The target was the peptidase S24/S26A/S26B/S26C domain-containing protein from Alphaproteobacteria.

Target sequence: MFKIFRVSGTSMQPTLVSGDYVLATSIVNNFLKKNSLVVFFDNTHSYIIKRIKEINKENLFLKSDNLATDSAFCQVPITRNKPIFLVLFIFKKK

Starting nanobody, numbered sequentially along the chain: QVQLVESGGGLAKPGGSLRLSCVATGTIPGRLIMGWYRQAPGKDRELVAEIAIGGITYYADSVKGRFTISRDDAKNAVYLQMSDLKSEDTAVYYCNIKTLKWRGGVLPDDSYWGQGTRVTVSS

Every structure and outcome here was computed rather than measured.

## Mutant 1

Given D109->P in CDR3, the binder was predicted to bind better. The aspartate had only grazed target I4, whereas proline packed against I4 and Y21, a greasy patch that probably suited a nonpolar ring more than a charge. Binder V106 also gained target Y21 and K93, while binder I33 lost target K3. This became the working design.

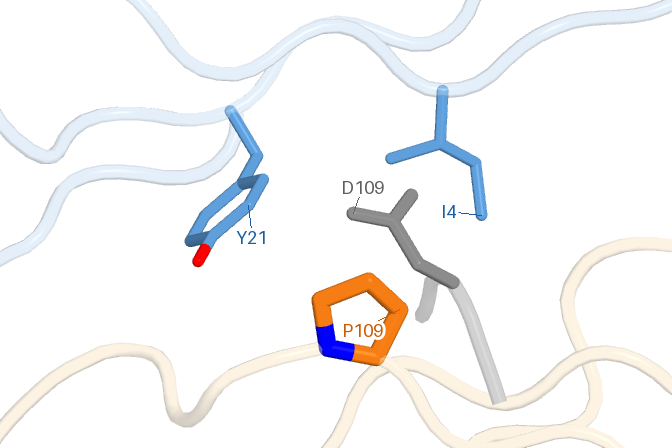
D109->P beside target I4 and Y21, with the old binder overlaid on the new pose (old side chain gray, new orange, target residues blue). In every panel, a dashed line is a polar contact in that particular model; a bond that most other predictions lack is treated as absent in the text.

## Mutant 2

When the binder carried L32->H in CDR1, its predicted affinity fell sharply. Leucine had nestled against target I4, L23 and F91, and with histidine no reliable pose emerged. A polar ring was probably a poor match for those hydrophobic neighbours.

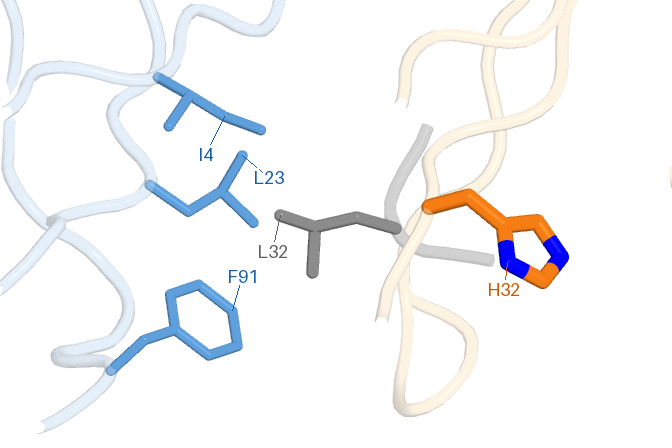
L32->H with target I4, L23 and F91.

## Mutant 3

In the predictions, L32->F, T57->S, Y58->D and V106->K together appeared to compromise binding severely. The complex could not be modelled with confidence. Besides binder L32, the mutations replaced two well-engaged residues: Y58, against target M1, F2 and I27, and V106, against target Y21, F91, K92 and K93. No single mutation could be blamed.

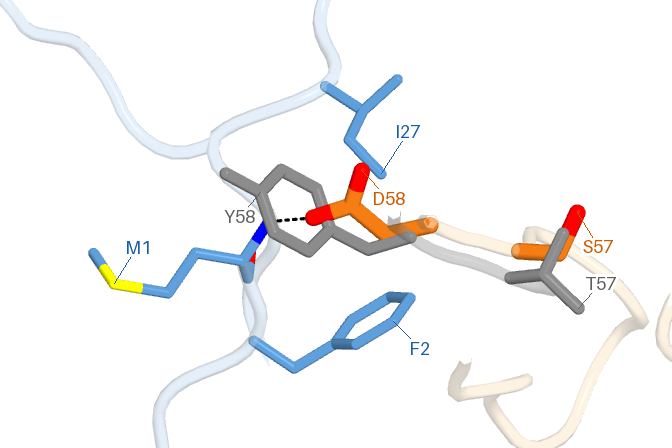
Y58->D and T57->S near target M1, F2 and I27.

## Mutant 4

With I53->L in CDR2, the binder's modelled hold was essentially unchanged. Isoleucine had packed on target F89, while leucine only brushed L23, F89 and F91, and binder I33 regained target K3. The mutation was not kept.

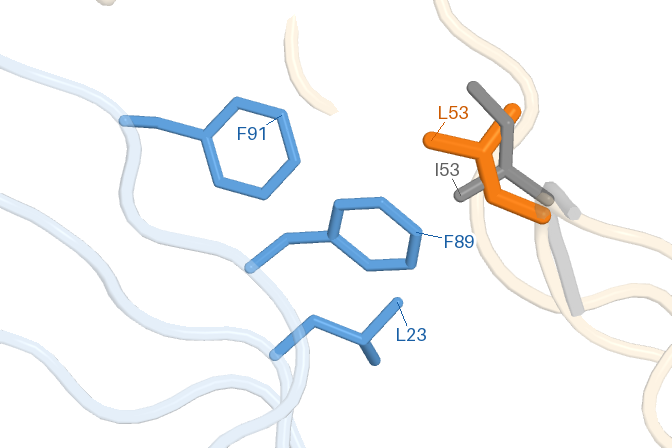
I53->L beside target L23, F89 and F91.

## Mutant 5

The combination of L32->V, E50->V, I56->Q and L107->I was predicted to bind far less tightly than the working design. Its placement was uncertain. Binder E50 had hydrogen-bonded to the backbone of target F2, which a valine side chain cannot do, and binder I56 had offered a nonpolar surface to target F2 and L88. Either loss might have mattered.

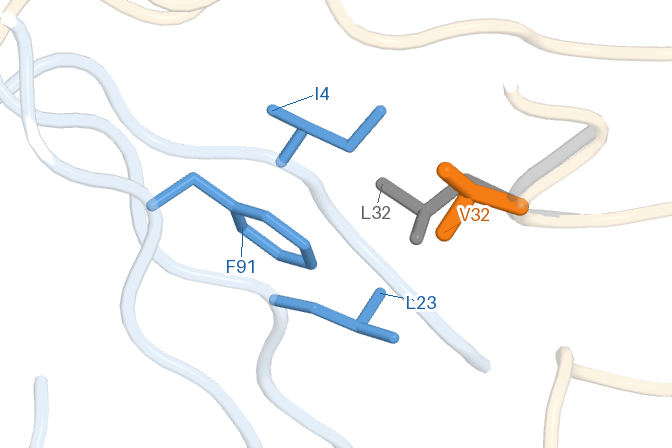
L32->V with target I4, L23 and F91, the mutant overlaid on the earlier pose.

## Mutant 6

Next came L32->V, I53->L, I56->L and P108->A, and the result was a tighter predicted binder. Binder V32 kept target I4, L23 and F91, so valine was unlikely to have sunk mutant 5 by itself. In CDR2, L53 packed on target F91 rather than F89, and L56 kept target F2 while trading L88 for I27.

In CDR3, A108 made no steady contact, V106 let go of target Y21 and K93, and W102 reached target K93 and K94. Binder I33 also regained target K3. The credit could not be divided, and all four mutations entered the working design.

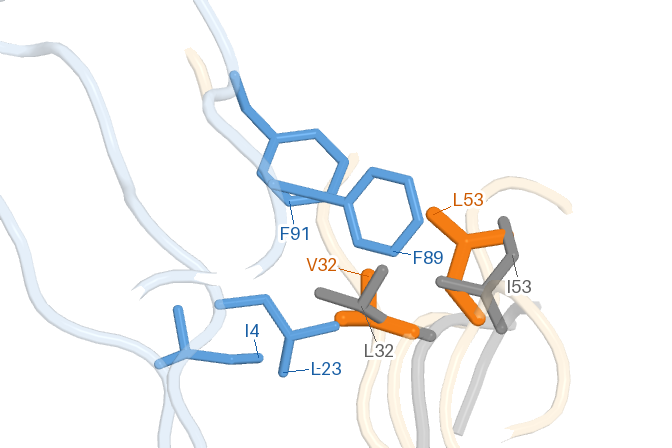
L32->V and I53->L with target I4, L23, F89 and F91.

## Mutant 7

Given V32->T, Y58->M, L100->Y and L107->T, the binder was expected to bind much worse. No trustworthy pose was found. Binder V32, L100 and L107 had all touched target F91, so bringing hydroxyl groups to that hydrophobic area was one plausible cause, though none was tested separately.

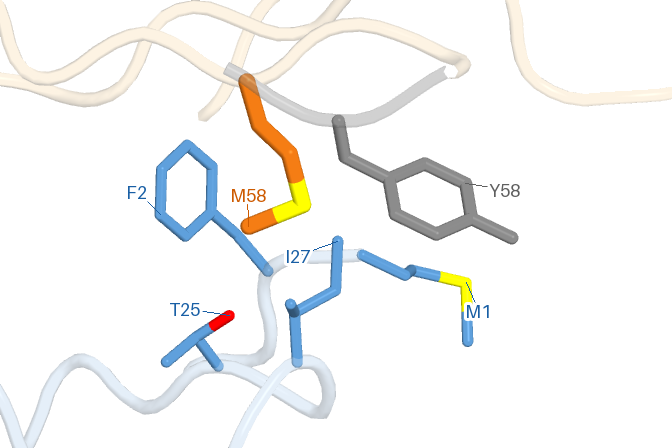
Y58->M near target M1, F2, T25 and I27.

## Mutant 8

When the binder carried I33->F, L56->E, Y58->F and L100->P, its computed affinity dropped steeply. Again the pose was unresolved. Binder I33 had fitted among target F2, K3, I4 and L23. Extra bulk there, a charge at binder position 56 beside target F2, or a proline distorting CDR3 could each have contributed.

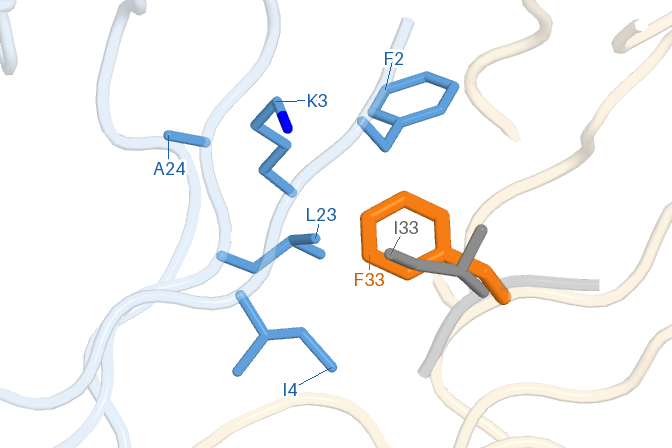
I33->F with target F2, K3, I4 and L23, the mutant overlaid on the earlier pose.

## Mutant 9

In the models, G105->W in CDR3 appeared neutral. Glycine had made no lasting contact, and tryptophan merely skimmed target K93 and K94, so the large ring apparently found little to pack against. The working design kept glycine.

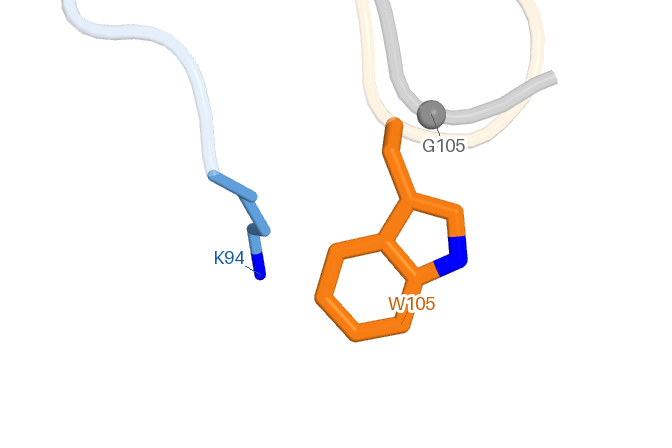
G105->W near target K94.

## Mutant 10

With W102->Y in CDR3, the predicted hold tightened. Tyrosine preserved the packing on target K93 and K94 and added a hydrogen bond to the backbone of K92. Binder G105 also formed a backbone-to-backbone hydrogen bond with target K94. These bonds probably secured the loop against the end of the target chain, and Y102 joined the working design.

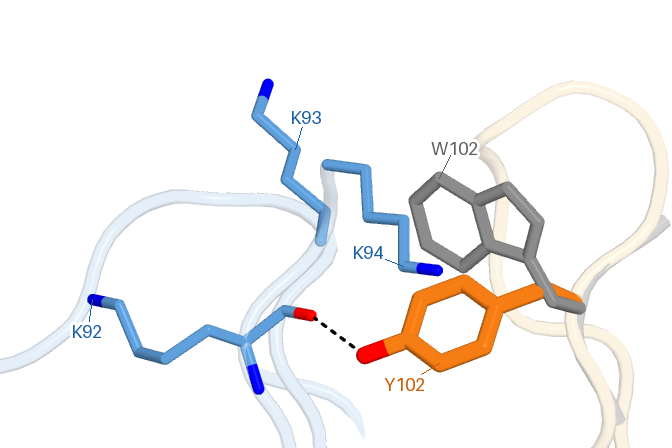
W102->Y with target K92, K93 and K94.

## Mutant 11

Taken together, V32->L, L56->V, L100->I and L107->Q were predicted to bind far less tightly. Binder L32 missed target L23, the shorter V56 missed I27, and Q107 exchanged F91 for K93, while I100 kept its partners. Binder Y58 also lost target F2, and Y102 lost its bond to target K92 and its packing on K93. The damage seemed spread across the interface.

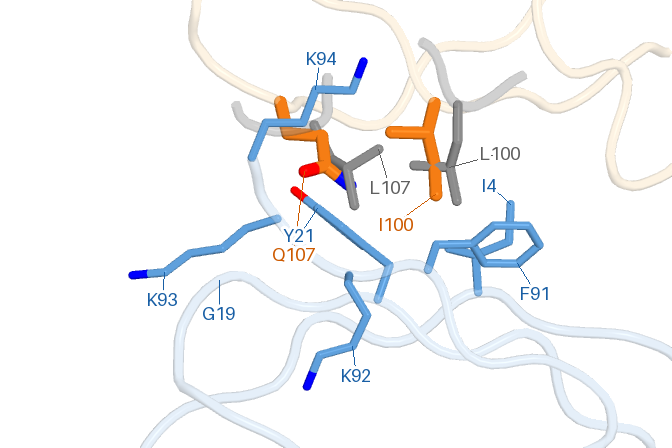
L107->Q and L100->I near target I4, Y21, F91 and K93.

## Mutant 12

Here the mutation was Y58->D in CDR2, and the predicted binding was about as tight as before. Aspartate gave up packing on target M1 and F2, kept I27, and hydrogen-bonded to the M1 backbone, which perhaps offset the lost ring. This suggested that it had not been the sole problem in mutant 3. Tyrosine stayed.

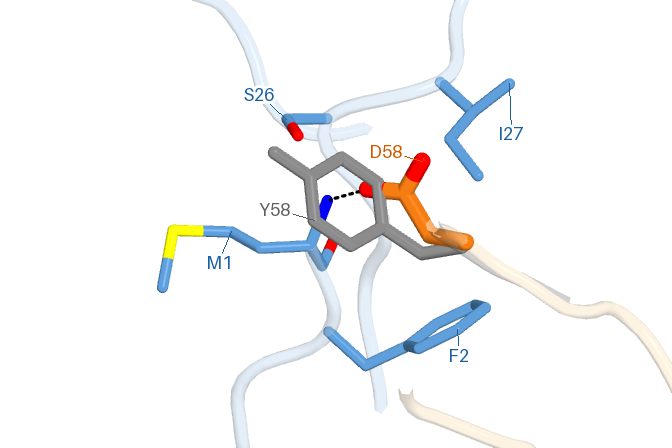
Y58->D with target M1, F2 and I27.

## Mutant 13

Given K98->Q in CDR3, the binder was expected to bind no differently. Both side chains made only glancing contact with target I4, so the charge seemed to matter little. Lysine was retained.

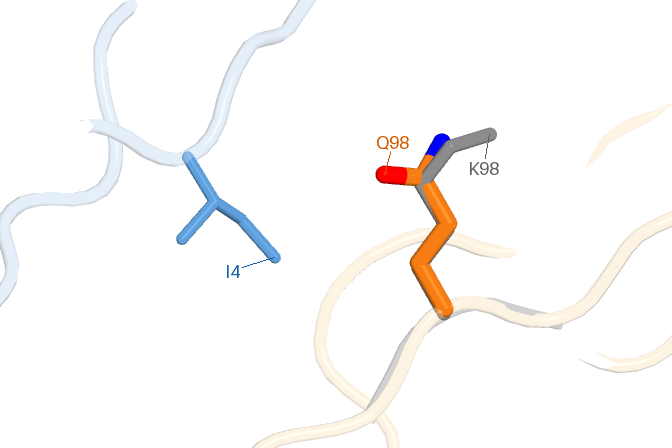
K98->Q near target I4.

## Mutant 14

When the binder carried T99->S in CDR3, its predicted affinity held steady. Neither residue touched the target consistently, and binder L53 lost target F89 at no evident cost. The working design was left as it was.

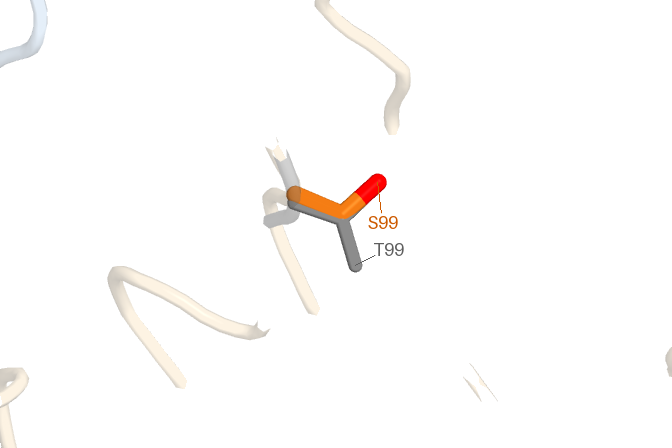
T99->S, with no target residue close enough to be drawn.

## Mutant 15

In the predictions, I33->Q in CDR1 appeared to weaken binding drastically. Isoleucine had packed against target F2, K3, I4 and L23, and glutamine left no dependable pose. Its amide was probably hard to accommodate on that largely nonpolar surface.

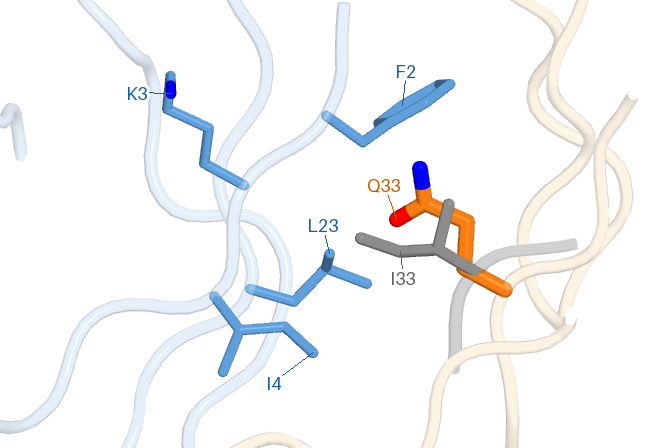
I33->Q with target F2, K3, I4 and L23, the mutant overlaid on the earlier pose.

## Mutant 16

With G54->I, T57->L, K98->W and G105->D, the modelled hold loosened. The larger residues at binder positions 54, 57 and 98 gained no firm contact. Binder D105 kept the backbone bond to target K94 and added packing there, but L56 lost target I27 and L100 lost target I4. Those indirect losses may have explained the decline.

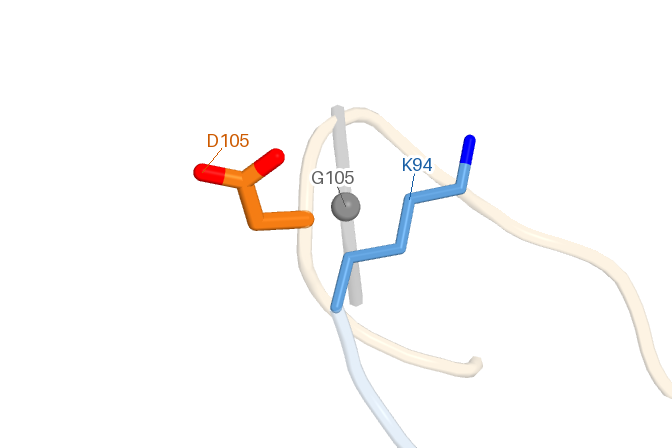
G105->D beside target K94.

## Mutant 17

Taken alone, I33->R was predicted to bind far less tightly than the working design. Arginine, too, gave no credible pose. As with glutamine, a longer, polar side chain seemed unable to replace the compact packing around target F2, I4 and L23.

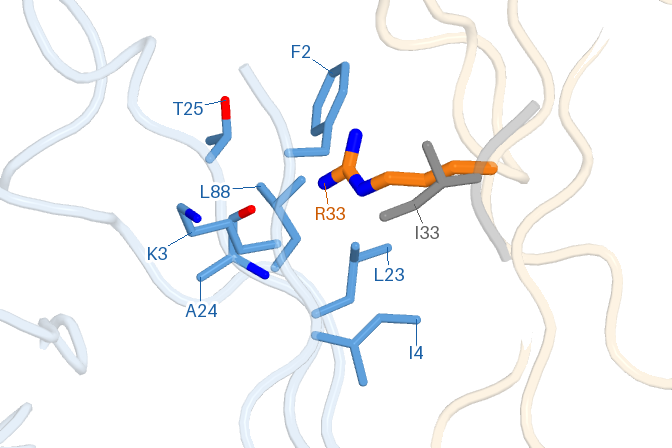
I33->R with target F2, K3, I4 and L23, the mutant overlaid on the earlier pose.

## Mutant 18

This mutant combined G54->S, Y58->F, L107->I and P109->S, and it was a looser predicted binder. Binder F58, I107 and S109 kept their predecessors' partners, and S54 packed on target F89. Other contacts appeared too, while binder V32 lost target L23. The contacts did not clearly explain the result.

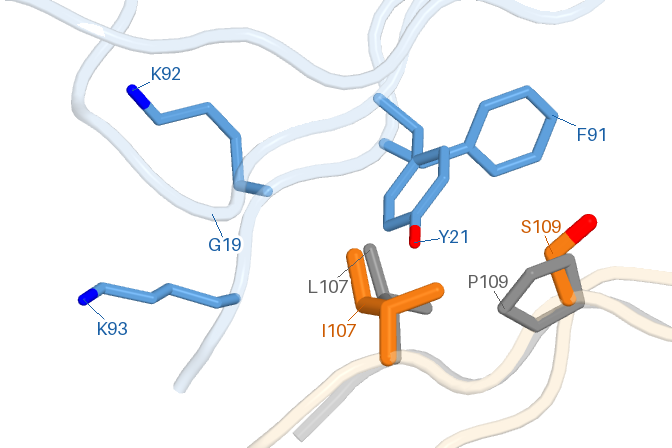
L107->I and P109->S near target Y21, F91 and K93.

## The resulting design

The best design overall was mutant 10, carrying L32->V, I53->L, I56->L, W102->Y, P108->A and D109->P. It was predicted to bind far better than the start, with moderate confidence in its interface.

Final sequence: QVQLVESGGGLAKPGGSLRLSCVATGTIPGRVIMGWYRQAPGKDRELVAEIALGGLTYYADSVKGRFTISRDDAKNAVYLQMSDLKSEDTAVYYCNIKTLKYRGGVLAPDSYWGQGTRVTVSS

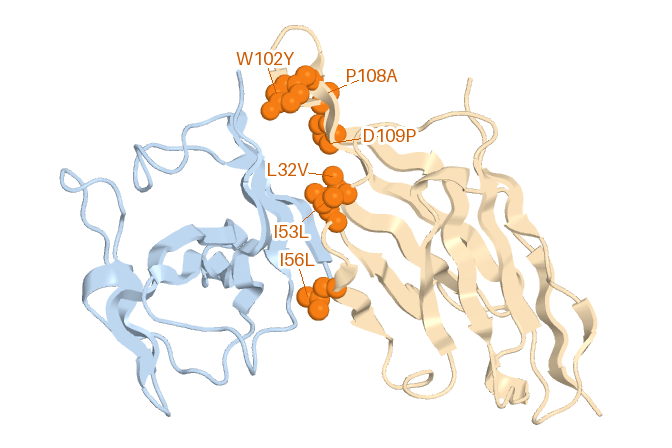
The final complex, target pale blue and binder pale orange, with side chains that differ from the start as orange spheres.

## What the target wanted

The predictions favored aliphatic side chains over the target's hydrophobic strands: valine or leucine at binder position 32 and isoleucine at 33, together covering target F2, I4, L23 and F91. Binder L100, L107 and P109 extended that cover across target Y21, and L53 rested on target F89 and F91.

Around the start of the target chain, the favored design had binder E50 bonded to the F2 backbone, L56 on F2 and I27, and Y58 alongside, although aspartate served about as well at 58. At the other end, the predictions favored tyrosine at binder position 102, with CDR3 hydrogen-bonding to the backbone of target K92 and K94.

The clearest things to avoid were histidine at binder position 32 and glutamine or arginine at 33. Polar replacements at 56 and 107 were also suspect, but appeared only alongside other mutations. Single changes at the peripheral binder positions 98, 99 and 105 brought no predicted gain.